# Side-chain edits in a minibinder against a Nocardia amino acid transporter

The target was an amino acid transporter from Nocardia.

Target sequence: MTPTAVASMLSEFTAPWWVCGGWAIDAFTDSPRVHSDIDVAMFRTDLPALRKALDGYLHIWSAGPDGIRPLDERFPEMPDSAEQVWLRRDAMSPWLLDVLLTPDRDGAWVNKRDDSWVAPLDQVTWVDAAGIRYLNPELVLIFKVKHARPKDRTDLERAWPKLNDAQRTTLRTYVDRHHPTHGWLPLMT

Starting binder: MTEEDVEKMTEEDRKLFYRYFQGLATEEETKKVEEVFKKYGLEDDPEGLFELAKLIQKYIQENQ

A model of the two together, with the target as the first chain:
């Protein structure tokens, strides 16, 4: 699944959505790599708009700590614990996409790791020439720092030379504050 | 989560995951699934859970 394929799938969905993770780093660095998956997010409060956009097209399932179940006429209520929605054409079709449901504060983006960090979506995302919205690279890396897998370190090394001073400061300050002995800090020079 | 990881699962665990991802799991089976997620390191990994759902469906269809 590519960002362009997701944009086609969500073409009737008019609320904001954005690409995260490795695909967002690829877009920022203009350096395509092979990905097995795509990370996509939207605001949880926009779920009614997604349901309307996909009605008669894709089945929507809620997914979270309490399990998965269809979001349809039989089970119309989204469980409070649900963290994602999963999309497929029907019960006999492969799963196409998982979409992360994120908090908002009156339409503003809220950092899932620090709910005191609130910003307009336009300040934490950027839009490419094709109209696809991506999470800013410093935030992508912030969400990767806890686990810091080898591929995440590669993403840091690819992105760092292209970050502006404000992005570098944001990333370095966050990691220094929350992970003060982290192995990425020497790489952020 | 890889195809090799799914191949190493017990048949019992793969069938349980398949019922769960088809929405056919009972309340008892859903509780059992939570314990099986821990066995394969999937607790609090929603991206891994979605990948598992895709891989389980593929595995069952190819090995029927």
């Amino acid at each position: 699944m590519t960002p362009t394929a997701v944009a086609s799938m969500l073409s009737e969905f008019t609320a904001p959505w954005w690409v995260c993770g490795g695909w967002a780093i690829d877009a920022f660095t203009d350096s395509p790599r092979v990905h097995s998956d795509i990370d996509v997010a939207m605001f949880r409060t926009d779920l009614p708009a997604l349901r309307k956009a996909l009605d008669g097209y894709l089945h929507i399932w809620s997914a979270g700590p309490d399990g998965i179940r269809p979001l349809d006429e039989r089970f119309p209520e989204m469980p409070d614990s649900a963290e994602q929605v999963w999309l497929r054409r029907d019960a006999m079709s492969p799963w196409l996409l998982d979409v992360l449901l994120t908090p908002d504060r009156d339409g503003a983006w809220v950092n899932k790791r620090d709910d005191s960090w609130v910003a307009p979506l336009d300040q934490v995302t950027w839009v490419d020439a094709a109209g696809i919205r991506y999470l800013n690279p410093e935030l992508v890396l912030i969400f990767k720092v806890k686990h810091a897998r080898p591929k995440d370190r590669t993403d840091l090394e690819r992105a760092w030379p292209k970050l502006n001073d404000a992005q570098r400061t944001t990333l370095r300050t966050y990691v220094d504050r929350h992970h003060p002995t982290h192995g990425w800090l020497p790489l952020m020079t | 989560m890889t195809e090799e990881d799914v191949e190493k699962m017990t048949e019992e665990d793969r069938k349980l995951f398949y019922r769960y991802f088809q929405g056919l799991a009972t309340e008892e089976e859903t509780k059992k699934v939570e314990e099986v997620f821990k066995k394969y390191g999937l607790e609090d990994d929603p991206e891994g859970l979605f990948e598992l759902a895709k891989l389980i469906q593929k595995y069952i269809q190819e090995n029927q």

All structures and binding effects here were predicted computationally, not measured.

## Helices 3 and 4 and the nearby loop

The first design combined E34F in helix 3 with L49R in helix 4. Binder Glu34 had only grazed target Pro65, while Leu49 lay against target Trp86. In this variant, the predicted hold on the target was far stronger. Phe34 settled against Pro65, and Arg49 formed a salt bridge with target Glu83. The added nonpolar contact, the charge pair or both may have helped, and this became the working design.

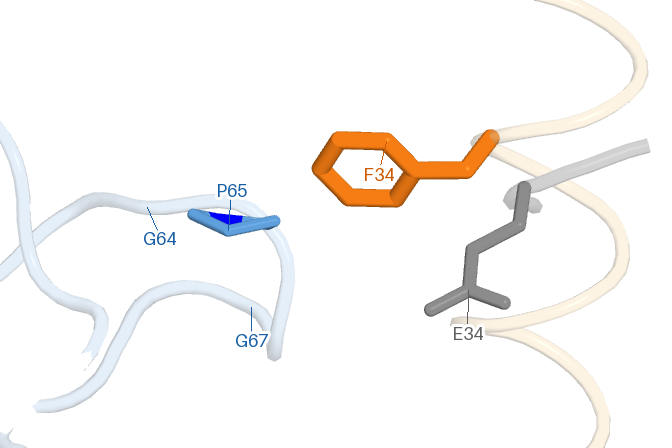
E34F beside target Gly64, Pro65 and Gly67, with the old side chain gray, the new one orange and target residues blue. Dashes in these pictures mark polar contacts in a single prediction; only those that persist from model to model count as bonds in the text.

Next, F50K replaced a helix 4 ring that rested against target Trp86, Trp95, Leu97 and Asp98. Under this edit, modelled binding was far worse. The binder could not be placed reliably, probably because burying a charged amine in a largely nonpolar patch is costly. Phe50 stayed.

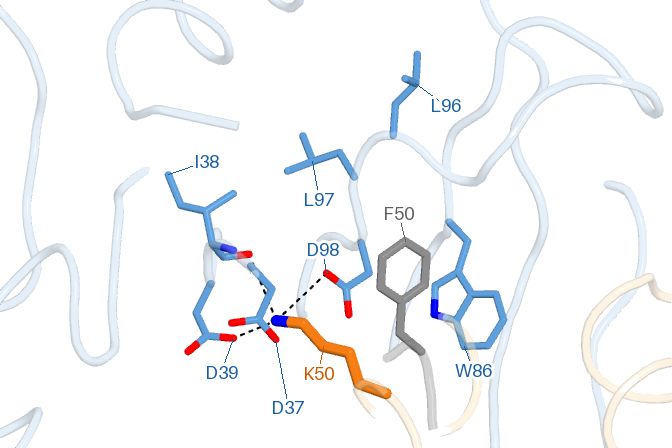
F50K with target Asp37, Trp86, Leu97 and Asp98.

G23M and E47Y came together. The binder's loop residue Gly23 had scarcely reached target Trp61, and its Glu47 sat near the like charge of target Asp39. By the model's reckoning, this was a far weaker binder than the working design. Met23 met Trp61 and Tyr47 met target Gln84, but other contacts shifted: binder Arg49 lost its salt bridge, and Phe34 moved from target Pro65 to Asp66. That rearrangement may have outweighed the new packing, though neither edit could be blamed alone. Both were dropped.

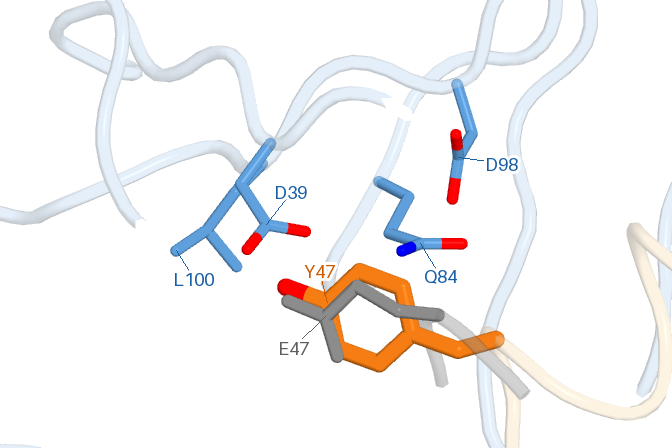
E47Y with target Asp39, Gln84, Asp98 and Leu100.

F34K exchanged the ring lying on target Pro65 for a lysine. Given this edit, the binder was expected to bind better. Lys34 formed a salt bridge with target Asp66. Binder Pro46 and Arg49 also gained contact with target Glu83 and Trp86 respectively, while binder Tyr20 lost its packing against target Ile68. A flexible, positive side chain plausibly suited this acidic target loop better than a ring did. The edit was carried forward.

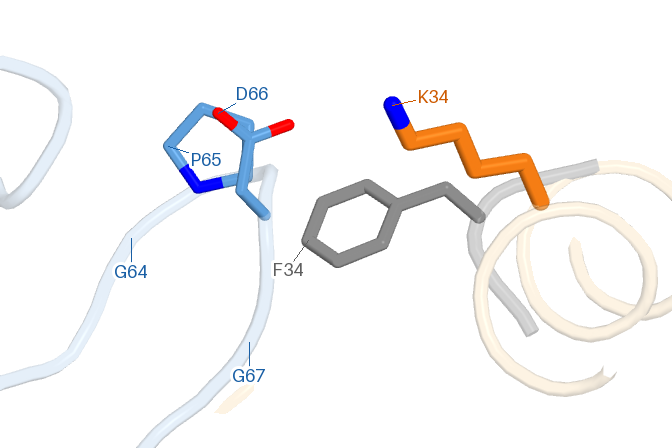
F34K beside the target loop from Gly64 to Gly67.

F50K was then tried with Lys34 present, again removing the ring from target Trp86, Trp95, Leu97 and Asp98. With it installed, the binder was predicted to be far inferior. No dependable binding mode emerged, which suggested that a charge pair elsewhere could not compensate for lysine here.

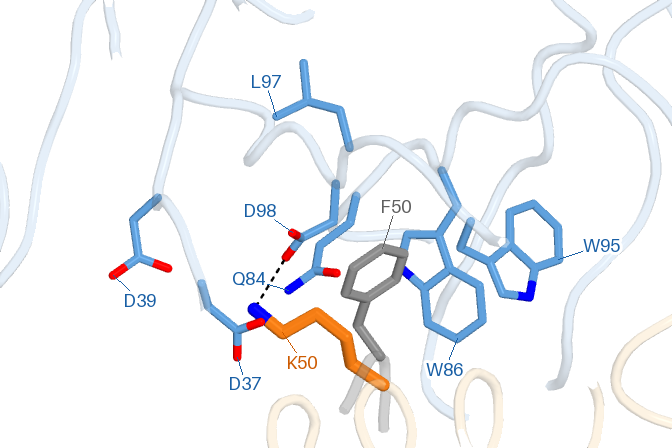
F50K among target Gln84, Trp86, Trp95, Leu97 and Asp98.

T30W enlarged a helix 3 threonine that had just brushed target Asp66. The variant's computed hold on the target was far weaker. Trp30 pressed against Asp66, and binder Lys34 lost its salt bridge to that residue. The bulky indole appeared to have displaced a better partner for the carboxylate, so Thr30 was kept.

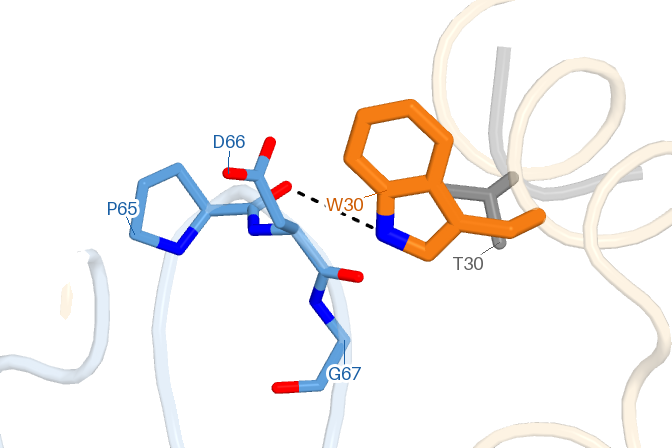
T30W with target Pro65, Asp66 and Gly67.

## Helix 4 against target Trp86 and Trp95

F50M put a flexible thioether where the ring had contacted target Trp86, Trp95, Leu97 and Asp98. Under F50M, predicted binding was essentially unaffected. Methionine reached the same residues, and among other shifts, binder Glu47 left target Asp39 for a salt bridge with target Lys112. An aromatic ring therefore seemed dispensable if a nonpolar side chain covered the same surface. With no clear gain, the working design retained Phe50.

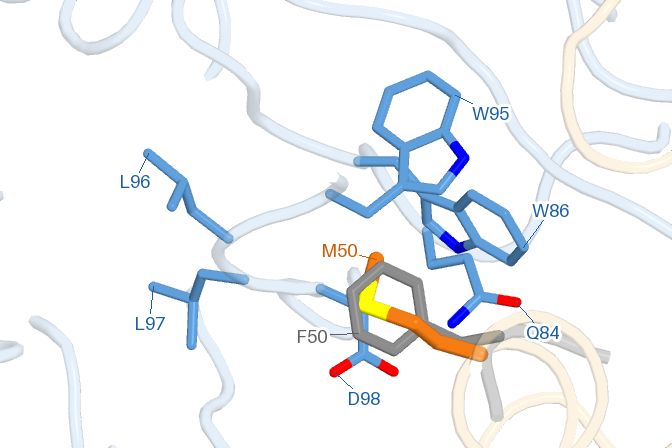
F50M with target Trp86, Trp95, Leu97 and Asp98.

Another design paired T30I with F50Y. Binder Thr30 had been at the edge of target Asp66, and Phe50 lay in its patch by the target tryptophans. The model rated this a far weaker binder, and neither edit was kept. Ile30 leaned on Asp66, while Tyr50 preserved the ring's contacts and added a hydrogen bond to the backbone of target Leu97. Those contacts did not explain the loss. Burying the hydroxyl or crowding Asp66 with a nonpolar group could each have carried a cost.

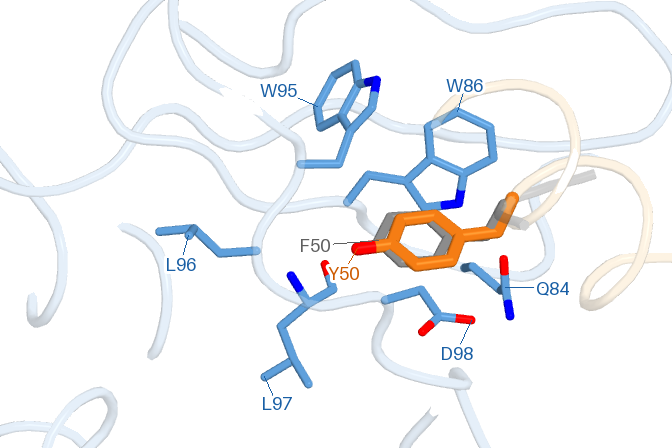
F50Y with target Trp86, Trp95, Leu97 and Asp98.

R49L and F50I changed adjacent binder residues. Arg49 had touched target Pro65 and Trp86 and paired with Glu83, while Phe50 covered the tryptophan patch. Given both edits, the binder was expected to bind far worse, and the model found no trustworthy placement for it. Leucine could not supply the salt bridge, and the shorter, branched isoleucine may have fitted poorly, but their effects could not be separated.

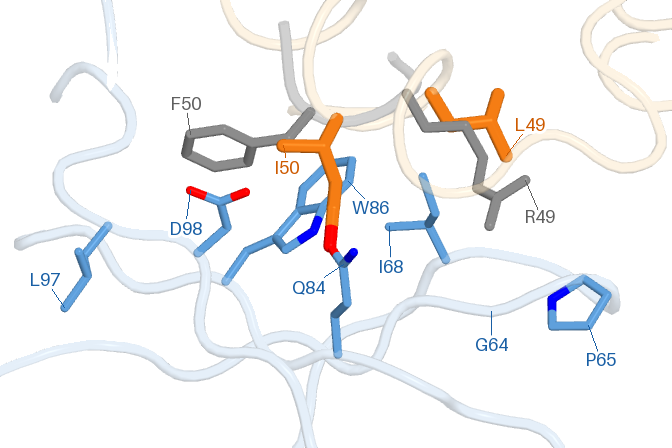
R49L and F50I with target Pro65, Gln84, Trp86 and Leu97.

F50N was combined with Q57L, altering both the ring on the tryptophan patch and a glutamine that hydrogen-bonded to the backbone of target Ser93. With these installed, the binder was predicted to be far inferior. Its position on the target was uncertain. Asparagine is small and polar, and leucine's side chain cannot form hydrogen bonds, so either edit could have been responsible.

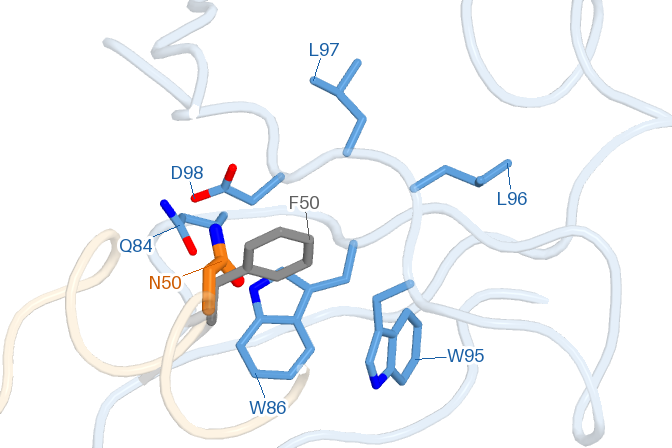
F50N, with the variant laid onto the earlier design's pose, near target Trp86, Trp95, Leu97 and Asp98.

F50H offered a smaller, polar ring to the phenylalanine's partners, target Trp86, Trp95, Leu97 and Asp98. In this variant, the modelled hold was far weaker. Histidine lost Leu97 while keeping the others. Set beside methionine, this suggested that nonpolar character and reach mattered more than having a ring.

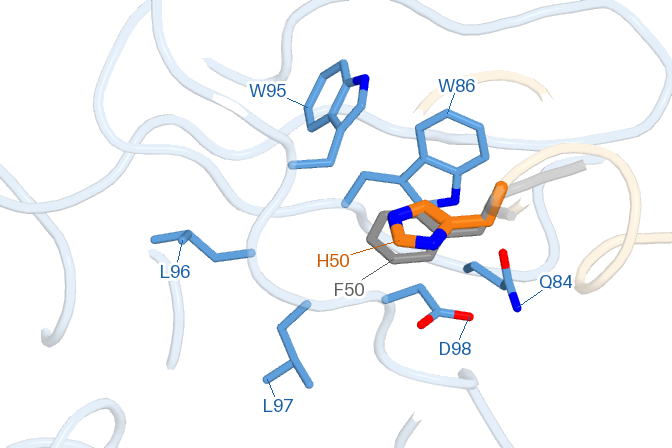
F50H with target Trp86, Trp95, Leu97 and Asp98.

F50W placed a larger ring against the same target residues. Under this edit, computed binding was worse, though less severely than with histidine. Trp50 kept the old contacts, reached target Leu96 and hydrogen-bonded to target Asp37. Binder Glu47 and Lys54 also gained salt bridges with target Arg149 and Asp37 respectively. The added contacts did not account for the decline; perhaps the indole was too bulky to sit comfortably. The working design still carried Phe50.

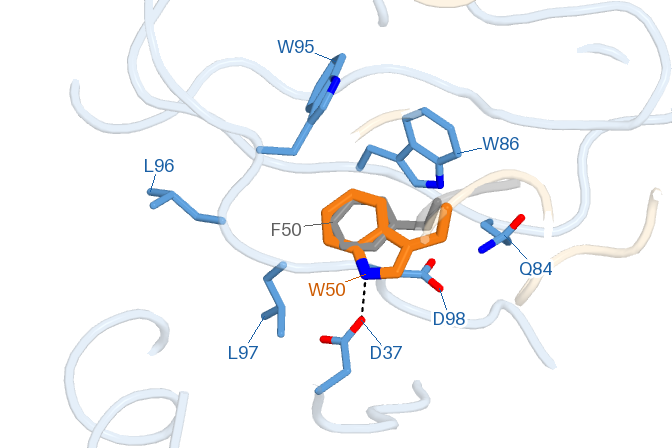
F50W with target Asp37, Trp86, Trp95, Leu96 and Leu97.

## Helix 2, its loop and the far end of helix 4

G23F added a side chain to the binder's loop, where glycine had made only faint contact with target Trp61 and Ile68. By the model's reckoning, this was a stronger binder than the working design. Phe23 nestled against target Trp61, Arg69, Pro70 and Phe75, probably covering a largely nonpolar surface that glycine had left open. The edit was carried forward. Since the position had room for a large residue, the earlier loss with G23M and E47Y was unlikely to reflect a need for glycine.

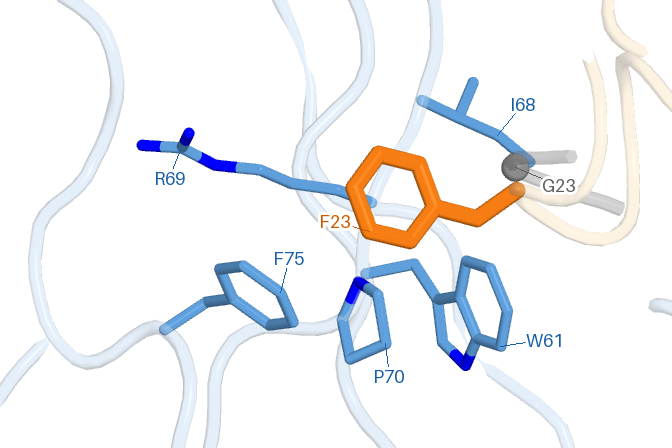
G23F with target Trp61, Ile68, Arg69, Pro70 and Phe75.

Q22F and Q61F replaced two binder glutamines. Gln22 had hydrogen-bonded to target Arg88, and Gln61 had skimmed target Met92. Given this pair, the binder was expected to bind far worse. Phe22 hardly reached Arg88, Phe61 found no lasting partner, and binder Arg49 lost its salt bridge with target Glu83. The design had apparently given up polar interactions for almost no packing, so both glutamines stayed.

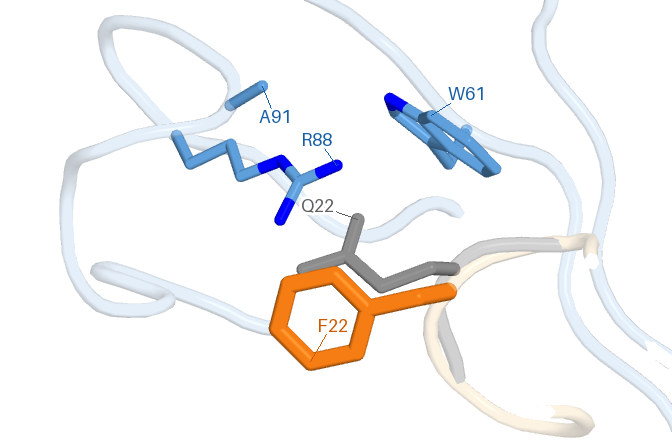
Q22F with target Trp61, Arg88 and Ala91.

A53L enlarged a helix 4 alanine whose methyl group sat against target Trp86. With leucine installed, the binder was predicted to be far inferior, and no convincing complex was obtained. The helix probably passed too close to the tryptophan to admit the extra bulk, even from a nonpolar residue.

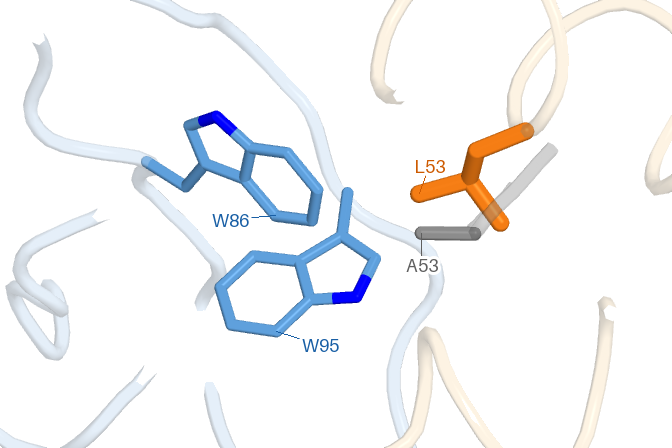
A53L with target Trp86 and Trp95.

Y20F removed the hydroxyl from a helix 2 tyrosine that lay against target Gly67 and hydrogen-bonded to its backbone. The variant's predicted hold was about the same. Phe20 contacted target Asp66 and Gly67, while binder Arg49 traded its salt bridge for hydrogen bonds to the backbone of target Gly64 and Pro65. Either the hydroxyl contributed little or the rearrangement made up for it. Tyr20 was retained.

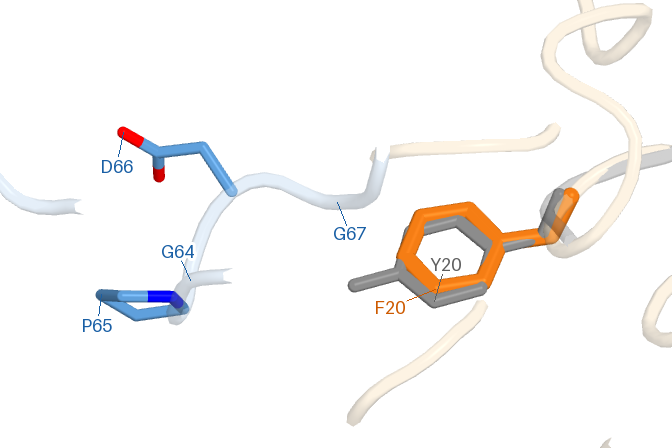
Y20F beside target Gly64, Pro65, Asp66 and Gly67.

## The target's tryptophan patch and Pro65 loop

F50K was repeated on the working design containing Phe23, where binder Phe50 still met target Trp86, Trp95, Leu97 and Asp98. Under this edit, modelled binding was again far worse, with no reliable bound arrangement. The added loop packing apparently could not offset a charge in this patch.

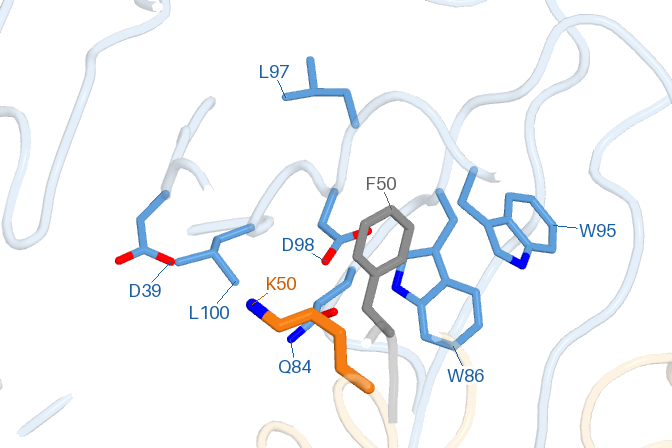
F50K with target Asp39, Trp86, Trp95, Leu97 and Asp98.

K34V put a short, nonpolar residue in helix 3. In the working design, binder Lys34 by then only grazed target Pro65, and its earlier salt bridge was no longer evident. The model judged the variant a weaker binder. Val34 made no consistent target contact, but losing so faint a touch hardly explained the result. Lysine may have offered a looser attraction to target Asp66, and valine is also less favorable in helices. Lys34 stayed.

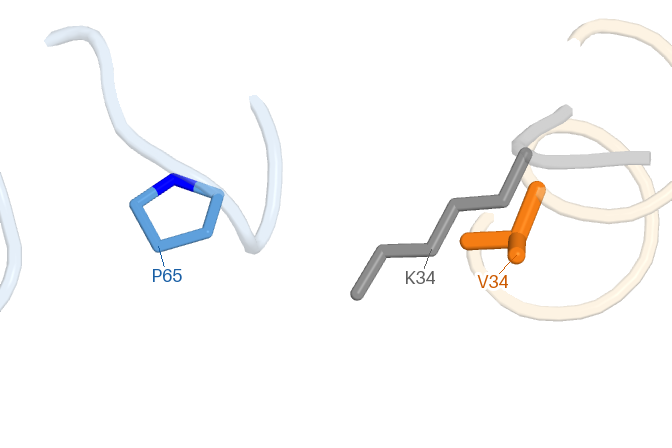
K34V near target Pro65.

## What the target wants from a binder

The best design overall carried G23F, E34K and L49R relative to the start. It was predicted to bind far better than the starting binder, with a confidently modelled interface.

Final sequence: MTEEDVEKMTEEDRKLFYRYFQFLATEEETKKVKEVFKKYGLEDDPEGRFELAKLIQKYIQENQ

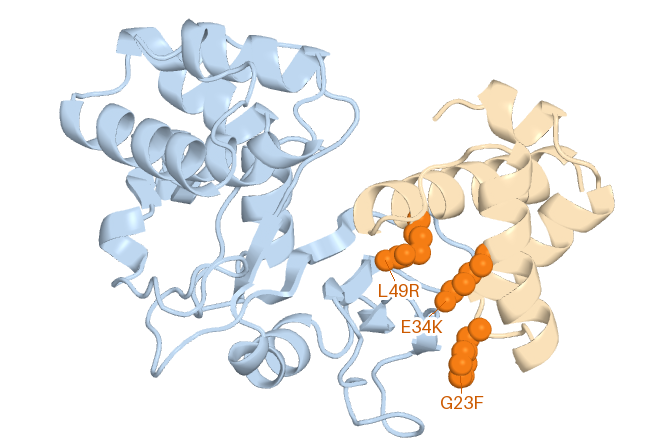
The whole final complex, with the target pale blue, the binder pale orange and side chains that differ from the start as orange spheres.

The predictions favored a closely fitted nonpolar center around target Trp86 and Trp95. Binder position 50 did best with phenylalanine or methionine, and position 53 did far better with alanine than with leucine. Binder Phe21 also lay on Trp86, though it was never varied. A phenylalanine at binder position 23 added a second patch of packing around target Trp61, Pro70 and Phe75.

Around that center, the favored designs set positive residues near target acids: Arg49 by Glu83, although its contribution was never isolated, and Lys34 by the Asp66 loop. They also kept hydrogen bonds from binder Gln22 to target Arg88 and from binder Gln57 to target Ser93 and Trp95, though those glutamines were changed only in paired edits. Binder position 20 accepted tyrosine or phenylalanine.

The predictions argued against lysine, histidine or the larger tryptophan at binder position 50, extra bulk at 30 or 53, and valine at 34. Several variants gained contacts and still had weaker predicted binding, so a side chain's size and polarity, and the neighboring interactions it disturbed, seemed to matter more than how much of the target it touched.